The target is a bacterial lipoyl-binding domain-containing protein.

Target sequence: MFRVPGNPQIYFNENDCWAYVIGNRARIGVTDFVQQNLSDILYFTPPEIGAEIDQFGEVGEIESSKSVFELISPVTGKVISVNKTLEQKPELINENPYESGWVAEIELTDFESDKELLIGFDKYFEIIKKKVEDLNG

Starting nanobody, numbered sequentially along its chain: EVKLVESGGGLVQPGGSLRLSCAASGSTYILDVMGWYRQTPGKQRDLVADITDDGSALYGDSVKGRFTISRDNTKNTVYLQMNSLKPEDTAVYYCYGANFDGDDYWGQGTQVTVSS

A model of the two together, with the target as the first chain:
Amino acid sequence: MFRVPGNPQIYFNENDCWAYVIGNRARIGVTDFVQQNLSDILYFTPPEIGAEIDQFGEVGEIESSKSVFELISPVTGKVISVNKTLEQKPELINENPYESGWVAEIELTDFESDKELLIGFDKYFEIIKKKVEDLNG
Amino acid sequence: EVKLVESGGGLVQPGGSLRLSCAASGSTYILDVMGWYRQTPGKQRDLVADITDDGSALYGDSVKGRFTISRDNTKNTVYLQMNSLKPEDTAVYYCYGANFDGDDYWGQGTQVTVSS
């Protein structure tokens, strides 16, 4: 289940990626729904540091024994860091998708516009609830 | 209980320098992000600079090249070296600390005044 952060704020897109925003920076990753569906994550292919990313642009891939998931950025900006621990321990995405399993850090360049197209915890939870029901049905 | 305590503000002439410090007390944890915002009367707080626990710094456009943020994780302290100060840098400067998946914290503010 999702935690409700205090401040800073968490945002989601409909591509099952999250962004924790502090000031002019955001950390991004995949939701718990993604890591459960993929099962054991074997590889993370990070974005290039310095890359300019549009909102809903691709920011790397994670690969499991079942499939590949392309991370779709919730935000517009420049990649300023990647989680280097995932090179050796990609399973952190399974174990702790919202904390140690973060994948990239973005310097925000258009967040006021980006925010208009992002969704909060309550709406994302409703989307996931329906997705889980469909998978079990 | 985390408290952020600022020091180092004051009055300085244009072109001068000041160094702000902010220590986080009451916490056994290193904060993910520490930094500084500033506020002039009637306006919102603006980001001056922040820095992550692994040293990734970001700056507001109006201070790039003049201000340098740094931190000492062993002292849980963030510093702001302010050089080439201008009258428009006059503001109350607030220390800020936050965790990406948790709470944020604000200091009480310290006045910086740049005037002849």

Every structure and binding effect described here comes from computational prediction rather than laboratory measurement.

## Proline at 58

The binder's Leu58, in CDR2, rests against the target's Asn24, Arg25, Ile80 and Glu107. Is p.Leu58Pro worth pursuing for binding? No, it is predicted to bind far worse, and the starting design remains the parent sequence. The mutant cannot be placed reliably on the target. Proline has less reach than leucine and constrains the backbone, either of which could unsettle this patch.

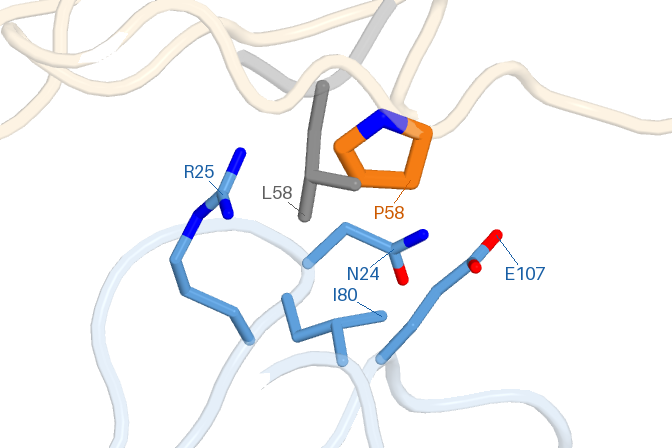
p.Leu58Pro beside target Asn24, Arg25, Ile80 and Glu107, with the old side chain gray, the new one orange and the target's residues blue. These views use one predicted model apiece and draw its polar contacts as dashes; a bond that most other predictions lack is treated as absent in the text.

## Serine at 100

In CDR3, the binder's Phe100 lies against target Tyr20, Ile22, Arg25 and Arg27. Is there any binding benefit from p.Phe100Ser? None: it is a large predicted liability, and the phenylalanine stays. No convincing bound arrangement emerges, probably because a small, polar serine cannot cover the surface that the ring did.

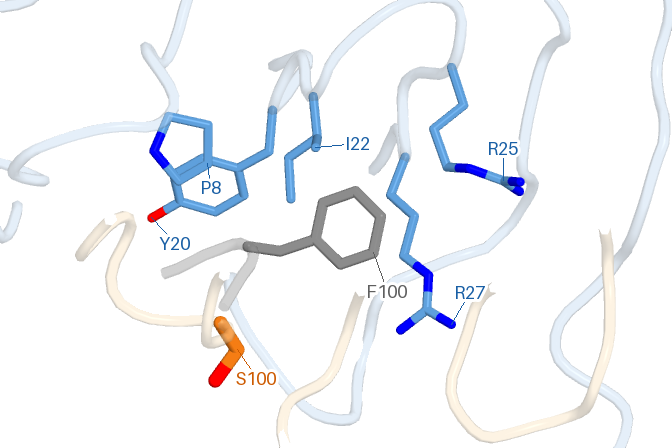
p.Phe100Ser laid onto the parent's pose, near target Tyr20, Ile22, Arg25 and Arg27.

## Serine at 52

Thr52, in the binder's CDR2, sits against target Arg25. Is p.Thr52Ser affinity-enhancing, affinity-reducing or neutral? It is strongly enhancing in the prediction, and this mutant becomes the parent sequence.

Ser52 only grazes target Arg25 and Glu105. Nearby, binder Asp54 gains a hydrogen bond to target Ser81, while binder Ser56 loses its side-chain bond to Arg25. These contacts hardly explain so large a gain; removing threonine's methyl branch may let the loop settle more comfortably.

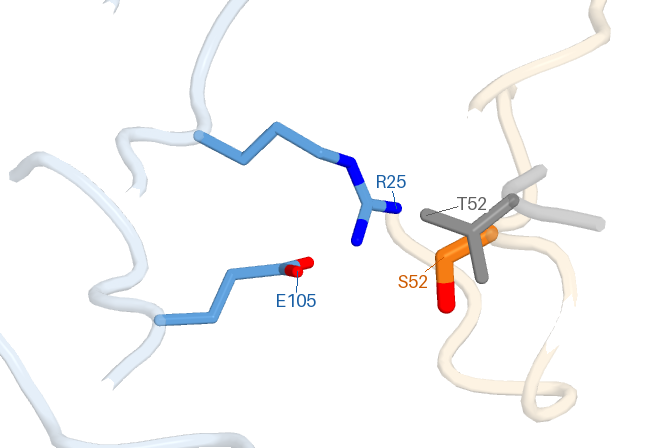
p.Thr52Ser with target Arg25 and Glu105.

## Tryptophan at 100, phenylalanine at 101

Binder Phe100 covers the target's Tyr20, Ile22 and both nearby arginines, while its neighbour Asp101 makes a backbone hydrogen bond to target Asn7. Should we expect p.Phe100Trp with p.Asp101Phe to leave binding intact, or change it? We should expect a change for the better, and both mutations are carried forward.

Trp100 keeps the old ring's partners and adds target Ala26 and Glu105. Phe101 nestles among target Ile10, Trp18, Tyr20, Tyr98 and Glu99, and its backbone bonds to Tyr20, which binder Gly102 stops doing. In CDR2, Asp50 presses closer to target Arg25, Ser56 regains its bond to that arginine, and Asp54 loses its bond to target Ser81.

Burying more aromatic surface probably helps, as may removing an aspartate that lay near the like-charged target Glu99 in the starting design. Since the mutations arrive together, neither can take sole credit.

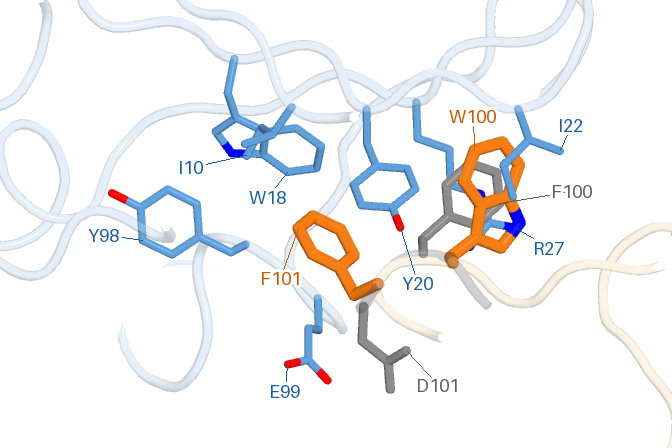
p.Phe100Trp and p.Asp101Phe with target Ile10, Trp18, Tyr20, Ile22, Arg27, Tyr98 and Glu99.

## Proline at 57

The binder's Ala57, in CDR2, just brushes target Arg25. Does p.Ala57Pro improve binding? No, predicted binding stays about the same, so the parent sequence stands. Proline makes the same faint contact, although binder Ser56 loses its side-chain bond to Arg25. This position seems to contribute little directly.

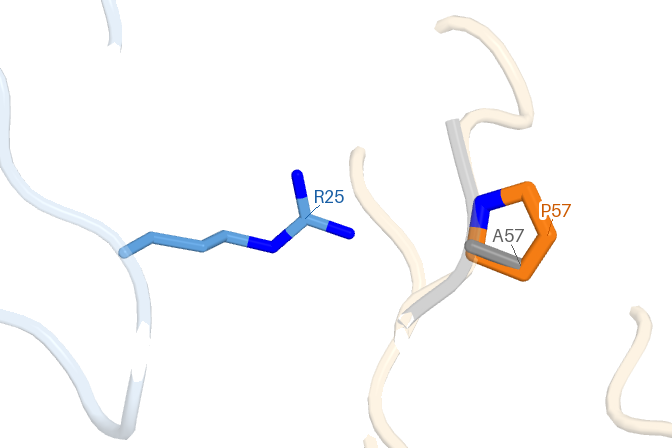
p.Ala57Pro beside target Arg25.

## Isoleucine at 58

Binder Leu58 now contacts target Asn24, Arg25 and Glu107. Were the binder to carry p.Leu58Ile, how would it fare? It is predicted to be on par with the parent sequence, which keeps its leucine. Isoleucine holds those contacts and adds target Ile80, while the Ser56 side chain of the binder lets go of Arg25. A hydrophobic residue of the same size apparently serves equally well.

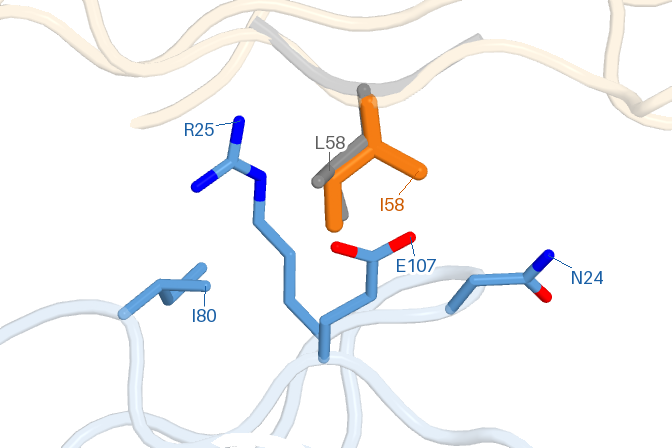
p.Leu58Ile with target Asn24, Arg25, Ile80 and Glu107.

## Aspartate at 57

Binder Ala57 still has only its glancing contact with target Arg25. Is p.Ala57Asp worth pursuing? Not for binding, which is predicted to be essentially unchanged, so alanine stays. An acid near an arginine might seem attractive, but Asp57 merely skims it and forms no salt bridge. Opposite charges presumably need suitable geometry to help.

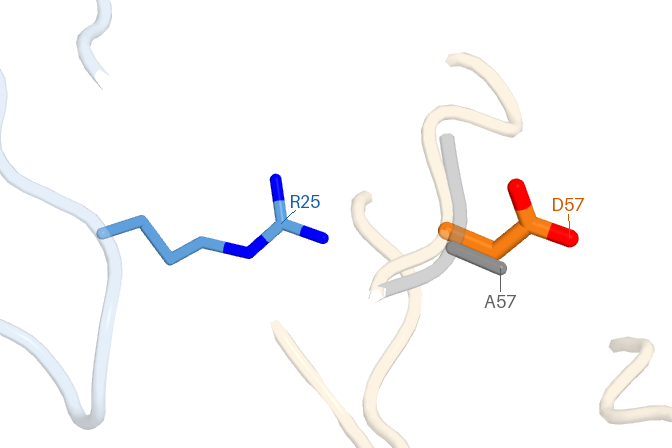
p.Ala57Asp beside target Arg25.

## Isoleucine at 56

Ser56, in the binder's CDR2, hydrogen-bonds to target Arg25 through both backbone and side chain. Does p.Ser56Ile bring any binding benefit? Yes, a predicted benefit, and this mutant is the new parent sequence.

Ile56 keeps the backbone bond and leans on target Ile80. The side-chain bond goes, and binder Asp50 fits less snugly against Arg25, though their salt bridge persists. Covering a hydrophobic residue seems to be worth more here than a hydroxyl bond that came and went in earlier mutants.

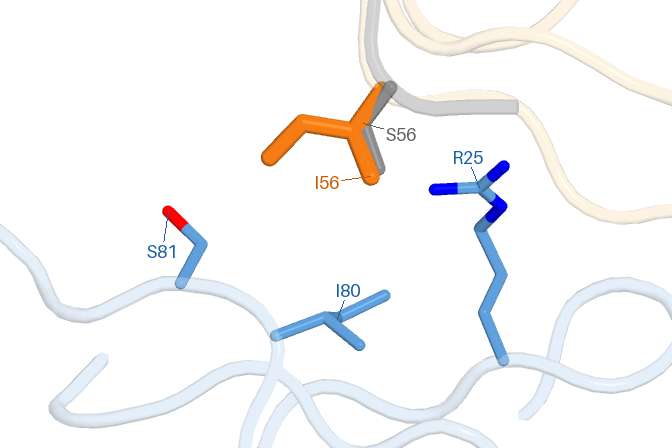
p.Ser56Ile with target Arg25, Ile80 and Ser81.

## Position 58 with Ile56 in place

In this parent sequence, binder Leu58 touches target Asn24, Arg25, Ile80 and Glu107. Is p.Leu58Pro now enhancing, reducing or neutral? It reduces predicted affinity, and leucine is retained. This time the complex holds together, with proline reaching Ile80 and Glu107 but losing Asn24 and Arg25. The mutations gathered since the start may cushion a loss that was more severe before.

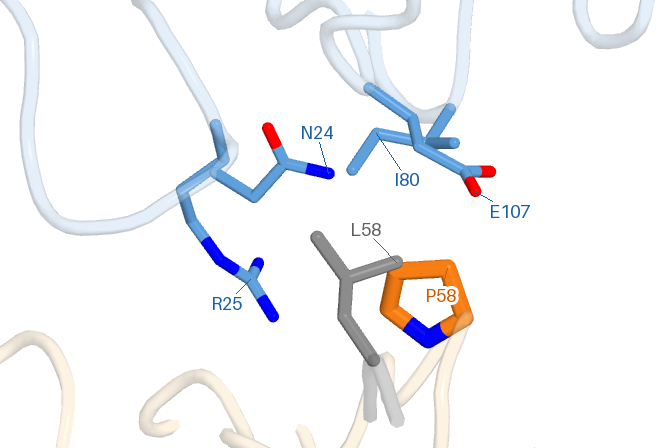
p.Leu58Pro with target Asn24, Arg25, Ile80 and Glu107.

## Tyrosine at 50

The binder's Asp50, in CDR2, forms a salt bridge with target Arg25. Should we expect p.Asp50Tyr to preserve binding or alter it? The prediction is a large change for the worse, so the mutant is dropped. It finds no dependable position on the target. Tyrosine removes the charge pairing and adds a bulky ring, and either could be responsible.

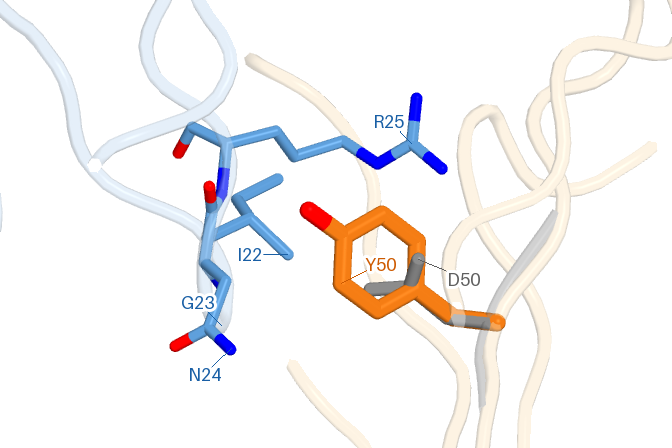
p.Asp50Tyr laid onto the parent's pose, near target Ile22, Gly23, Asn24 and Arg25.

## Threonine at 54

Binder Asp54, in CDR2, has only a faint contact with target Ser81. Does p.Asp54Thr make the binder hold on better? No, computed binding is about level, and the parent sequence is kept. Thr54 makes no lasting contact with the target, which suggests that the aspartate's touch matters little.

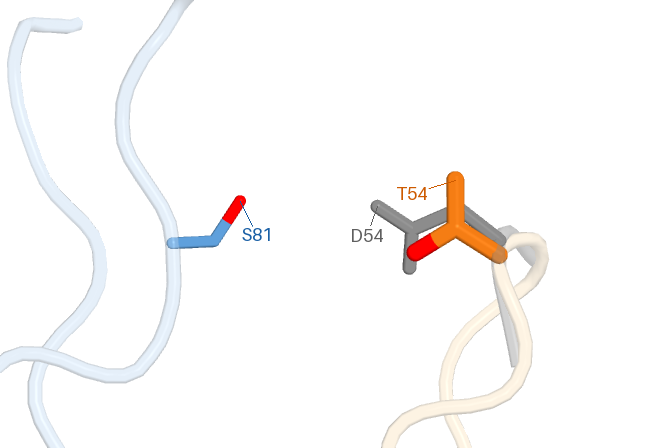
p.Asp54Thr near target Ser81.

## Serine at 104

Asp104, in the binder's CDR3, lightly touches target Gln9. How would a binder carrying p.Asp104Ser compare with the parent sequence? It is predicted to bind about equally, and the mutation is not adopted. Ser104 has no consistent partner. The binder's framework residue Leu47 gains contact with target Gly23, while its Tyr96 loses contact with target Ile22. Position 104 appears peripheral.

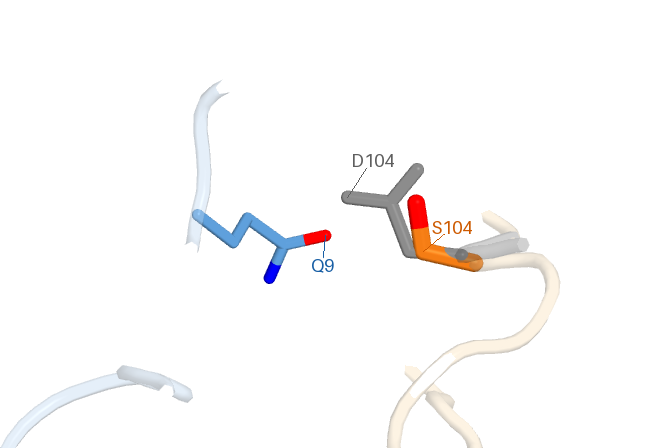
p.Asp104Ser near target Gln9.

## Asparagine at 51, valine at 52

The binder's Ile51 and Ser52, both in CDR2, each graze target Arg25. Is p.Ile51Asn with p.Ser52Val worth pursuing? No, the mutant is predicted to bind worse, and neither mutation is kept.

Asn51 remains marginal, Val52 presses more closely on Arg25, and binder Trp100 loses target Glu105. Valine is branched like the original threonine, so crowding at 52 would fit both results. However, a polar residue at 51 could also disturb the nanobody's own packing.

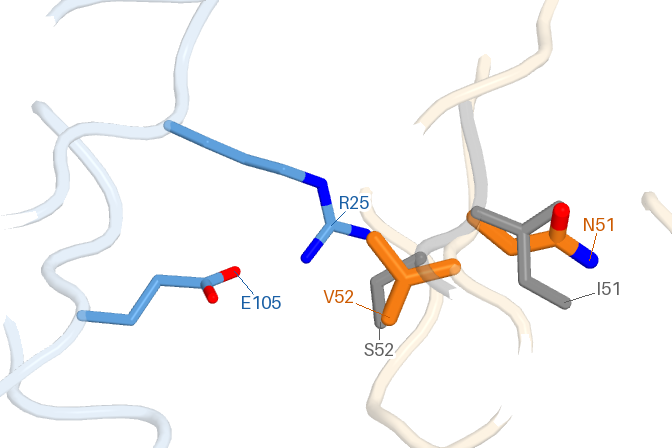
p.Ile51Asn and p.Ser52Val with target Arg25 and Glu105.

## Threonine at 56, phenylalanine at 100

Binder Ile56 contacts target Ile80 and bonds through its backbone to Arg25, while Trp100 spans target Tyr20, Ile22, Arg25, Ala26, Arg27 and Glu105. Is anything gained from p.Ile56Thr with p.Trp100Phe? No, the pair is a predicted liability, and the parent sequence stays.

Thr56 preserves both interactions, and binder Asp54 recovers its bond to target Ser81, but Phe100 gives up Arg25, Ala26 and Glu105. The smaller ring is a plausible cause, although the more polar threonine may share the blame.

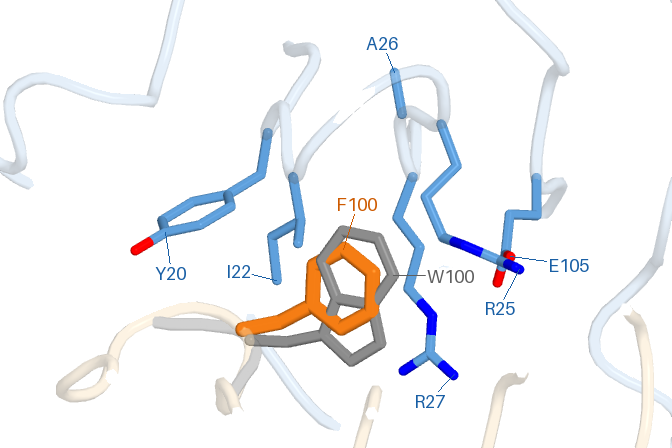
p.Trp100Phe with target Tyr20, Ile22, Arg25, Ala26, Arg27 and Glu105.

## Valine at 56

Consider binder Ile56 alone, with its backbone bond to target Arg25 and its side chain against Ile80. Would you call p.Ile56Val enhancing, reducing or neutral? It is neutral for predicted affinity, so isoleucine remains. Valine keeps both interactions, suggesting that a shorter hydrophobic side chain is enough.

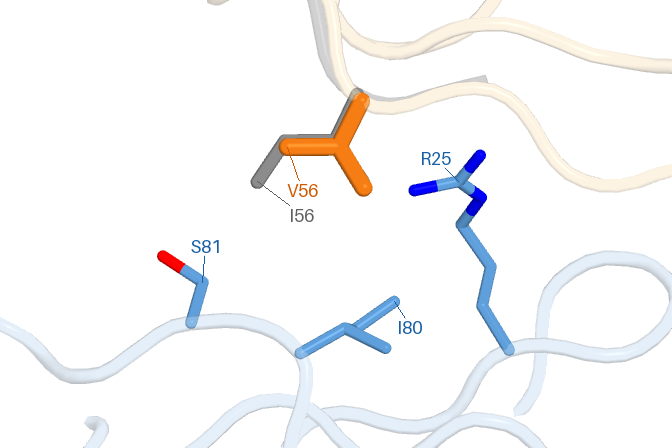
p.Ile56Val with target Arg25, Ile80 and Ser81.

## Proline at 99, tyrosine at 101

In CDR3, binder Asn99 brushes target Tyr20 and Ile22. Phe101 sits among target Pro5, Ile10, Trp18, Tyr20, Tyr98 and Glu99, with its backbone bonded to Tyr20. Should we expect p.Asn99Pro with p.Phe101Tyr to leave binding intact, or change it? The expected change is for the worse, and both are set aside.

Pro99 just reaches Ile22. Tyr101 retains only Tyr20 and Glu99 and loses the backbone bond, while binder Leu58 slips off target Ile80. Proline may reshape the loop, or the added hydroxyl may fit poorly in a largely hydrophobic site; this mutant cannot separate the two.

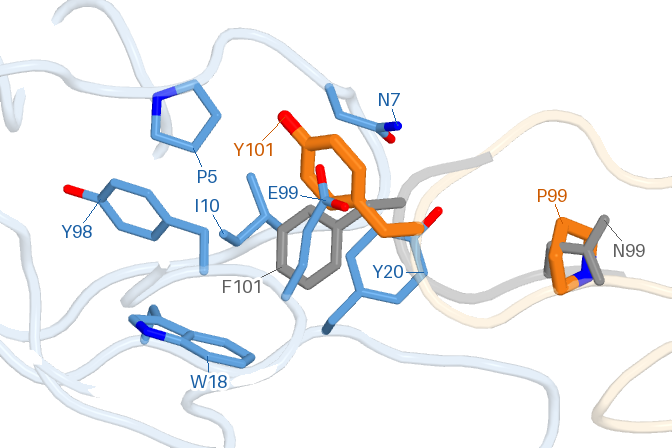
p.Asn99Pro and p.Phe101Tyr with target Pro5, Ile10, Trp18, Tyr20, Tyr98 and Glu99.

## What the target asks of a binder

The best design carries p.Thr52Ser, p.Ser56Ile, p.Phe100Trp and p.Asp101Phe. It has a confidently modelled interface and is predicted to bind far better than the start.

Final sequence: EVKLVESGGGLVQPGGSLRLSCAASGSTYILDVMGWYRQTPGKQRDLVADISDDGIALYGDSVKGRFTISRDNTKNTVYLQMNSLKPEDTAVYYCYGANWFGDDYWGQGTQVTVSS

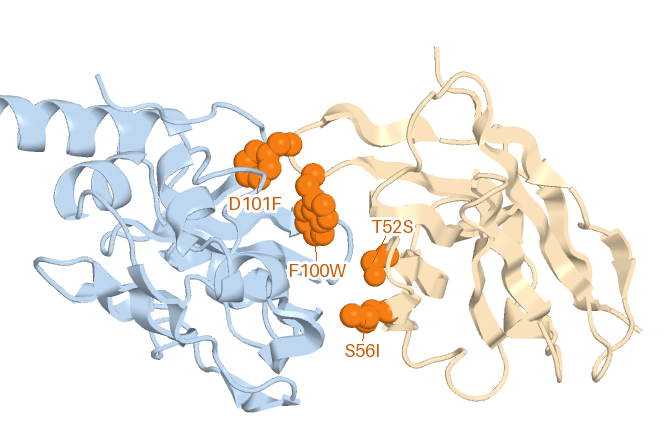
The final complex, with the target pale blue, the binder pale orange and the side chains that differ from the start as orange spheres.

So what do the predictions favor? Around target Arg25, they favor a binder with aspartate at 50 for the salt bridge, a small serine at 52, and a backbone hydrogen bond from 56. Toward target Ile80, they favor hydrophobic side chains: isoleucine or valine at 56, and leucine or isoleucine at 58.

In CDR3, they favor a pair of aromatics, with Trp100 across the target's Tyr20, Ile22, Arg25 and Arg27, and Phe101 in the site lined by its Ile10, Trp18, Tyr20 and Tyr98. Binder Val33, Tyr96 and Ala98 also meet target Ile22, and Leu47 meets target Asn24, though none of these is varied. Binder positions 54, 57 and 104 tolerate the substitutions tried without predicted gain.

The predictions argue against tyrosine at 50, proline at 58, serine at 100 and threonine at 52. They also disfavor Asn51 with Val52, Thr56 with Phe100, and Pro99 with Tyr101, each judged only as a pair.